Designing a minibinder against a bacterial DUF1579 domain-containing protein

The site on this bacterial DUF1579 domain-containing protein posed a problem of mixed chemistry. Its strands carried leucine, valine and aromatic side chains, while its loops held many charged and polar ones. A binder had to cover the nonpolar surface while paying for any polar group it took out of water. All structures and all shifts in binding described here came from computation, and none was checked by experiment.

Target sequence: MVALFAALILAKAETPLDRLPGKWTSLETLTKGDGSKATLRLKGENRWIYPGELLEISESYRIDGEKEDGNNHILIRLHPDGKMTMWWHVPKAAKPLTFEGTSDEKGLVFTQDNGRLRISYMWDGKDDYDAKLEVKAPDKAEWQSRTVARYTRQK

Starting binder, a helical design of 90 residues: MDLDDLEKIYNAVLSNPEEFSFEFFLRLIALYREAKDLYDRLQKAKDDDDDDDDDDDDDDDDEERKKRLKKELRKVEKEFEKEKEKEEKK

The two are predicted to dock like this:
Amino acid sequence: MVALFAALILAKAETPLDRLPGKWTSLETLTKGDGSKATLRLKGENRWIYPGELLEISESYRIDGEKEDGNNHILIRLHPDGKMTMWWHVPKAAKPLTFEGTSDEKGLVFTQDNGRLRISYMWDGKDDYDAKLEVKAPDKAEWQSRTVARYTRQK
Amino acid sequence: MDLDDLEKIYNAVLSNPEEFSFEFFLRLIALYREAKDLYDRLQKAKDDDDDDDDDDDDDDDDEERKKRLKKELRKVEKEFEKEKEKEEKK
């Protein structure tokens, strides 16, 4: 038995979501409604609920100058055909925002069903990624960035 | 408020998303999606006369969703006008 072949055989099939599990931190600059800037500080823990099938993104954050912490809760299901569905639970909304997603070597892209939001994950090695929320305004042909955040894995 | 009025607010916010707080932006997007889905479902039910069946228990829930959505839409409309007035005074 060659050790290299045994390692390849023992390596389970990779999924497009394998970069996401772990503990993460992020710093993000937000533009507020009055045009001023604020820093968002985020901690997240992403984990498989059902390995290879259902992943949870659980995040807490604080925006500098605001009194209360915020939270994000996102579920991503990987389908047998390699496509994905995402549910993003938004405070005070009775139903989550729903997205359909695809992947390639560079990352993930989730587009809102019949909507104008797009979420991208852009891998940068194993320990960093960028996450981007984009909006498609009705009067513009192009997607425009609403937020960009740099995530770094914590050890 | 009807769906056309909500869609006008929705499109205005999408065209200038940074003029509104992030929480208001996300809440409006989620509310519009839910209202649009409900509206389309109700219109489909009216158009499918030949496909009516008696097993559709969701109709009672649709009326409760409609009432809740109308209440939430009024809140969003007031908040939108408040945000627009604040921007015009700057």

Each variant made two changes to the running best, initially the starting design, and was compared with it.

Variant 1. F25M and E34I both altered the binder's second helix, where F25 rested against target L117 and V135, and E34 lay against target K95. The variant was a far poorer predicted binder and was dropped. It could not be placed reliably on the target, so its contacts were unknown. Flexible methionine may have covered the nonpolar patch less well than a ring, but losing an acid beside K95 could also have mattered.

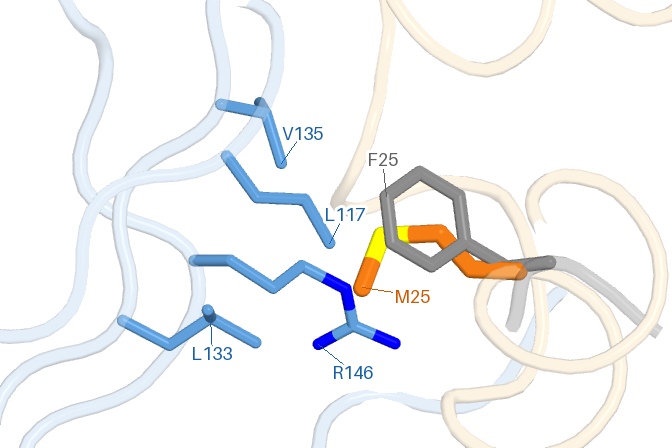
F25M near target L117, L133, V135 and R146, with the old side chain in gray, the new one in orange and target residues in blue. In every panel, a dashed line is a polar contact in that particular model; the text follows the consensus of the predictions, so the two can differ.

Variant 2. E18K reversed the charge of a binder loop residue that grazed target T31, K32, G33 and R146, while F25Q replaced the ring on target L117 and V135. By the score this pair was far inferior, and no dependable bound structure emerged. Both replacements of F25 had now accompanied large losses, suggesting that the patch favored a large hydrophobic group, although a lysine near R146 may have added repulsion.

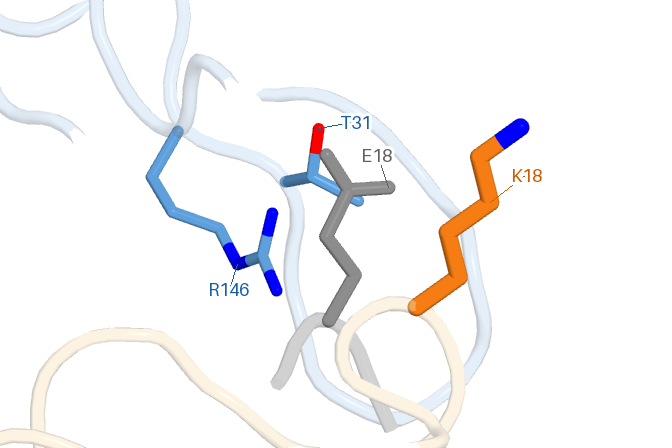
E18K with target T31 and R146.

Variant 3. E18L made the same lightly engaged loop position nonpolar, and R68W replaced a third-helix arginine that only skimmed target A94. Predicted binding was essentially unchanged, so neither was kept. L18 settled against target R146, and W68 made only glancing contact with target K92 and A94. Binder P17, R27 and R33 lost packing contacts, which may have offset any gain.

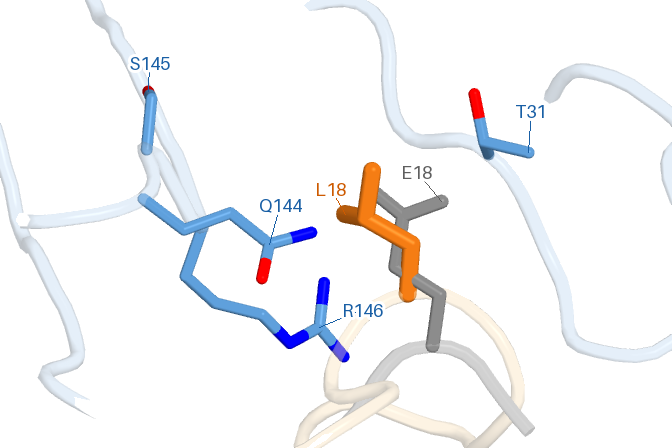
E18L with target T31, Q144, S145 and R146.

Variant 4. F22Q and R27Y changed the second helix, where F22 lay against target L133, R146 and T147, and R27 against target K92. The variant was level with the running best by the score and was not adopted. Y27 retained the K92 contact, whereas Q22 hardly reached R146 and T147. The F22 ring thus seemed less important than its contacts implied, unless the tyrosine compensated for it.

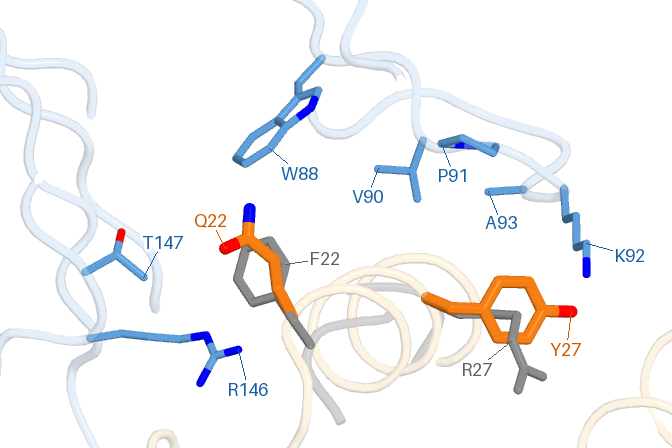
F22Q and R27Y with target W88, V90, K92, R146 and T147.

Variant 5. Y10L and L14I lay in the first helix, where Y10 brushed target R116 and L14 nestled among target R116, V135 and P138. The result was a poorer predicted binder. L10 remained marginal, and I14 kept V135 but exchanged R116 and P138 for target A137. Binder R33 also lost its packing against target N114 and gained a hydrogen bond to the backbone of target D113. Isoleucine branches closer to the backbone than leucine and may have fitted less well, though that change was not tested alone.

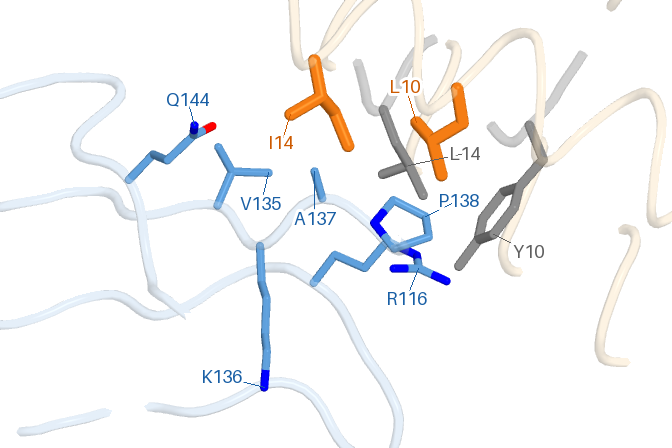
L14I and Y10L near target R116, V135, A137 and P138, with the old binder superimposed on the new pose.

Variant 6. E19Y replaced a loop residue in faint contact with target G33, and A30W enlarged a second-helix alanine that sat against target L97. This variant proved far inferior by the score, with no trustworthy placement on the target. Since E19 was peripheral, the likelier cause was tryptophan crowding a spot where the helix approached the target closely.

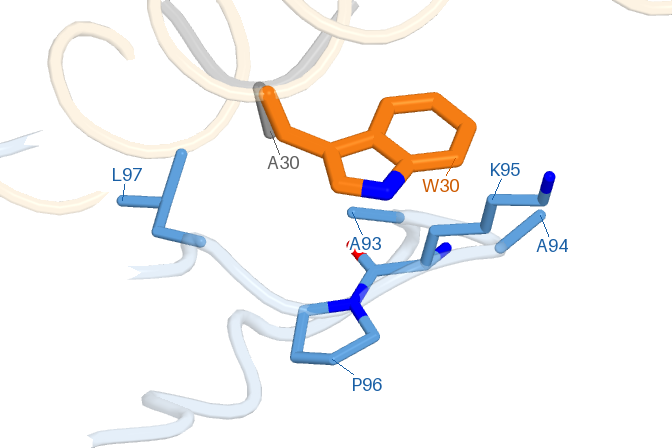
A30W near target A93, K95 and L97, with the variant superimposed on the earlier design's pose.

Variant 7. L14K put a charge where leucine had met target R116, V135 and P138, and F22A removed the ring from target L133, R146 and T147. A far poorer predicted binder resulted, and its binding mode was uncertain. Two hydrophobic side chains were gone at once, and the lysine may also have been repelled by R116.

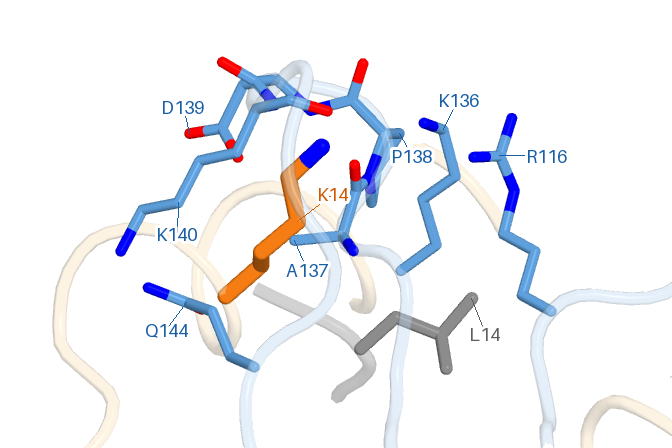
L14K near target R116, K136, P138 and K140, with the variant overlaid on the earlier design's pose.

Variant 8. L14D placed an acid at the position facing target R116, V135 and P138. R33Q replaced a second-helix arginine that leaned on target N114 and hydrogen-bonded to its backbone. The pair was inferior by the score and gave no reliable complex. Aspartate could in principle pair with R116, but probably could not replace leucine's nonpolar packing. The share due to R33Q was unclear.

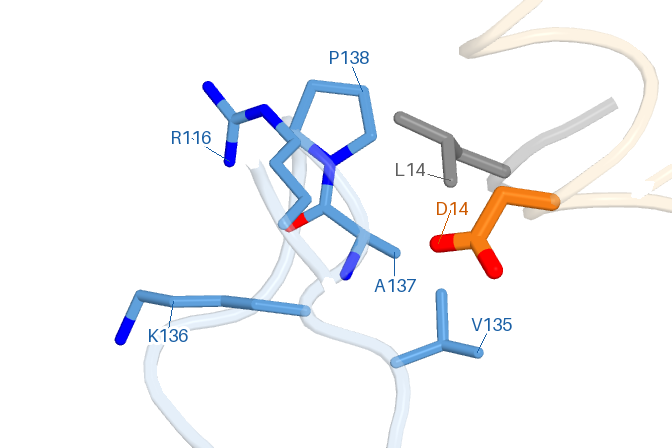
L14D near target R116, V135 and P138, with the variant overlaid on the earlier design's pose.

Variant 9. N11Q lengthened a first-helix amide resting on target P138, and L14K again replaced the leucine beside target R116, V135 and P138. The variant was a much poorer predicted binder and could not be positioned with confidence. Binder F22 was intact this time and the accompanying change was mild, which strengthened the inference that lysine was unsuitable at position 14.

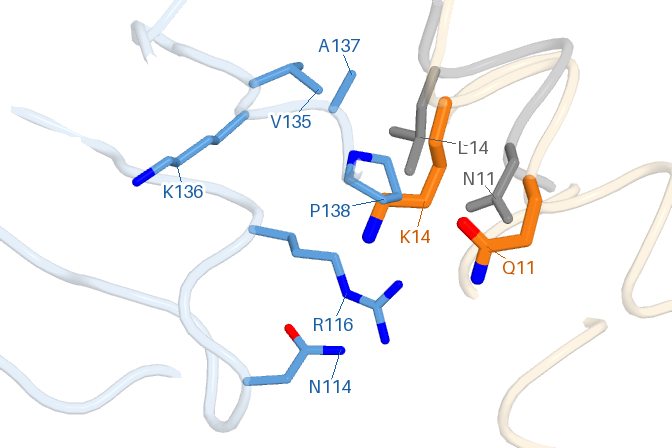
L14K and N11Q with target N114, R116, V135 and P138.

Variant 10. E18H changed the loop residue that grazed target T31, K32, G33 and R146, and R33E reversed the charge of the residue bonded to the target N114 backbone. This variant was far superior by the score and became the running best. H18 lay against R146 and hydrogen-bonded to the backbone of target S145, while E33 formed hydrogen bonds with target Q112 and N114. Binder L31 gained contact with target A93, although N11, P17 and R27 lost packing. The new hydrogen bonds were a plausible source of the gain, since L18 had also reached R146 without a net benefit, but neither change could be credited alone.

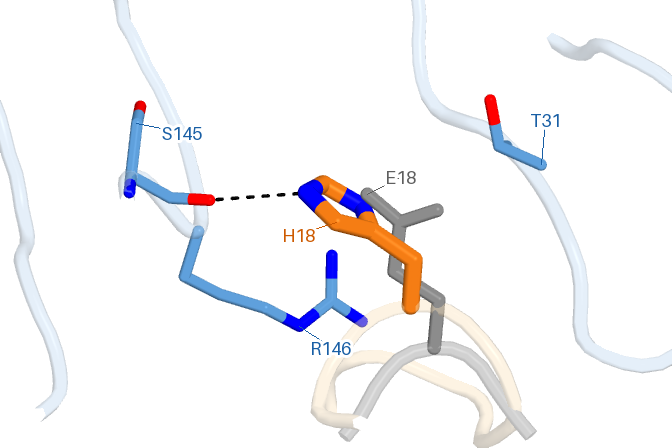
E18H with target T31, S145 and R146.

Variant 11. S15T added a methyl group to a first-helix serine that lightly touched target A137, D139, K140 and Q144. E23N replaced a second-helix glutamate that hydrogen-bonded to target Y61 but sat near the like charge of target E66. The result was a better predicted binder, and both changes were carried forward. T15 packed against A137, and N23 kept the Y61 bond, presumably without the repulsion. Binder N11 regained target P138, R27 formed a salt bridge with target E68, and D37 met target K95. Either change could have contributed.

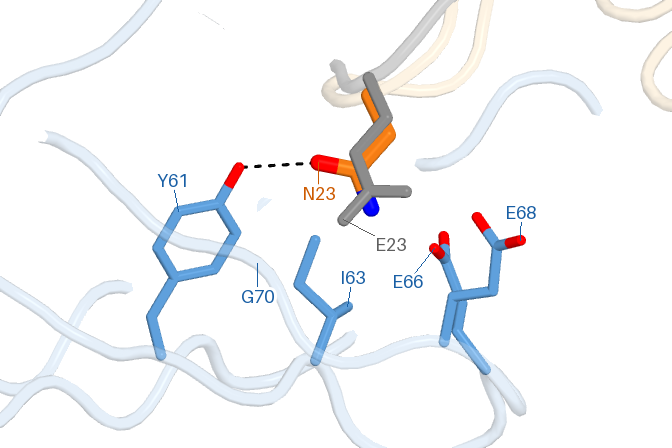
E23N with target Y61, I63, E66 and E68.

Variant 12. L26I altered a second-helix leucine lying on target W88 and V90, and K90R changed the binder's terminal residue, which just reached target E66. By the score there was little difference, and the running best stood. I26 kept both contacts and added target L97, but binder F22 lost target I63, and R90 came near the positive charge of target K32. These small effects may have cancelled.

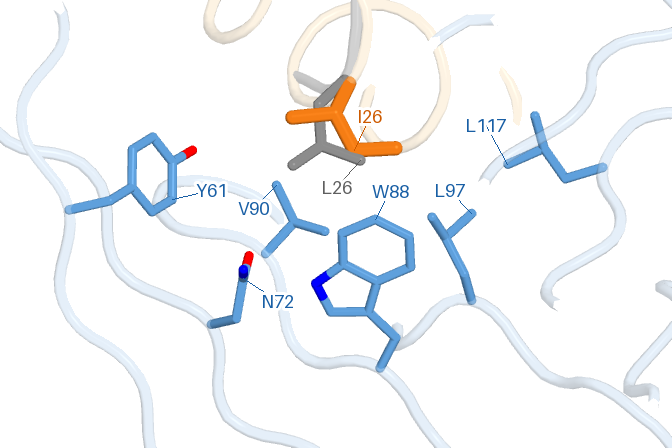
L26I with target W88, V90 and L97.

Variant 13. F22L shrank a side chain that by now touched target L40, Y61, I63, L133, R146 and T147, while K84I changed a third-helix residue with no lasting target contact. The variant was a comparable predicted binder and was set aside. L22 held I63, R146 and T147. Binder F25 regained target L117, and L26 lost target V90. As with glutamine earlier, position 22 appeared able to give up contacts at little cost.

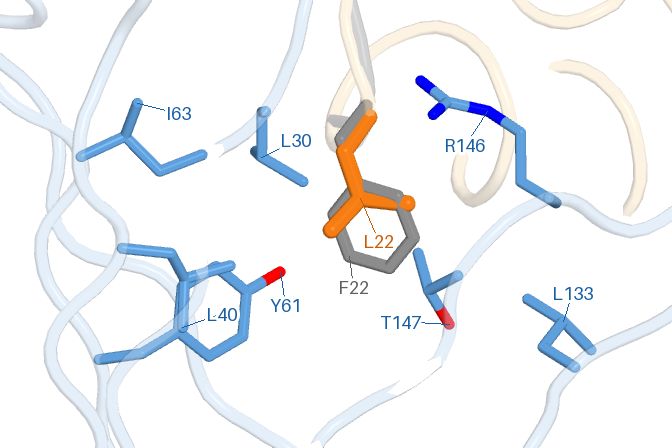
F22L with target L40, Y61, I63, L133, R146 and T147.

Variant 14. L26I, at the leucine on target W88 and V90, was paired with K44R, at a second-helix position without persistent target contact. The two left the design about equal by the score and were not retained. I26 again reached target L97, while binder F22 lost target I63 and D37 lost its packing against target K95. Isoleucine seemed to redistribute the packing without improving it.

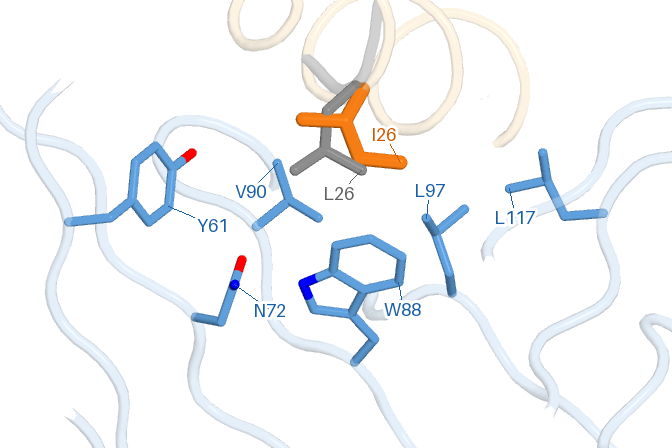
L26I among target Y61, W88, V90 and L97.

Variant 15. L26I, again at the contact with target W88 and V90, came with D37H, which replaced a second-helix aspartate salt-bridged to target K95. This was neither a better nor a poorer predicted binder, so the running best remained. H37 touched K95 without the salt bridge, and I26 added target L97. Binder F25 gained target L117 while F22 lost target I63. The bridge was apparently dispensable here, perhaps because it was exposed to water.

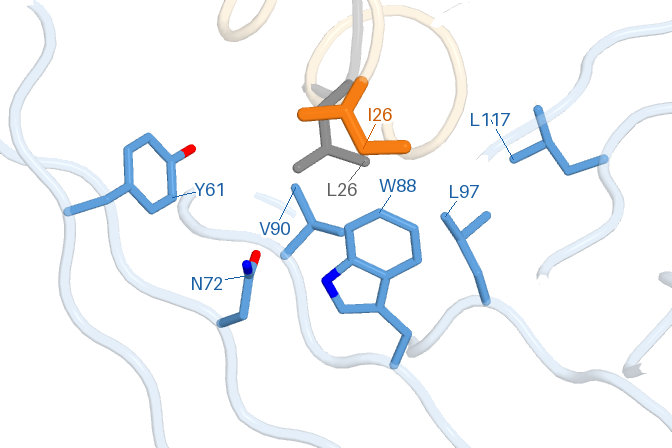
L26I with target N72, W88, V90, L97 and L117.

Variant 16. A30E put an acid where alanine had fitted against target V90 and L97, and E79P replaced a third-helix glutamate that skimmed target K92. The variant was far inferior by the score and yielded no credible bound arrangement. Burying a larger, charged group against nonpolar residues was probably costly, but proline could also have disrupted the third helix.

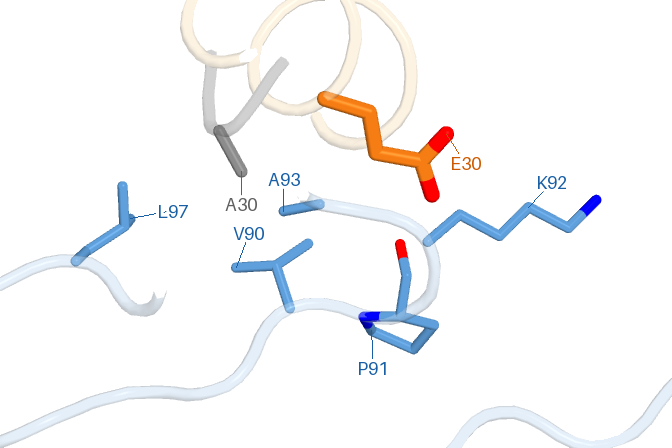
A30E with target V90, P91, K92, A93 and L97.

The best design overall was variant 11, which carried S15T, E18H, E23N and R33E. It was a far better predicted binder than the start, and its interface was modelled with confidence.

Final sequence: MDLDDLEKIYNAVLTNPHEFSFNFFLRLIALYEEAKDLYDRLQKAKDDDDDDDDDDDDDDDDEERKKRLKKELRKVEKEFEKEKEKEEKK

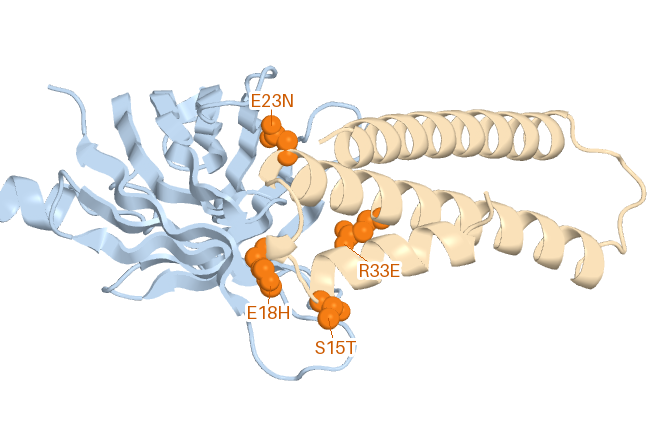
The final complex, with the target in pale blue, the binder in pale orange and side chains that differ from the start as orange spheres.

For this target, the predictions favored a nonpolar center with well-matched polar edges. In the center, they favored leucine at binder position 14 against target R116, V135 and P138, phenylalanine at 25 against target V135, and a small residue at 30 against target V90 and L97. Binder I29 covered target L117, and either leucine or isoleucine served at 26 over target W88. Position 22 was forgiving despite its broad contacts.

At the edges, the favored binder had glutamate at 33 to hydrogen-bond with target Q112 and N114, a neutral amide at 23 for target Y61, and threonine at 15 against target A137. Histidine at 18 arrived with the largest gain, although it was not among the final model's main contacts. Because changes came in pairs, these preferences remained inferences. The predictions argued against charge or altered branching at 14, losing the ring at 25, bulk or charge at 30, and probably an acid beside target E66 or a proline within a helix.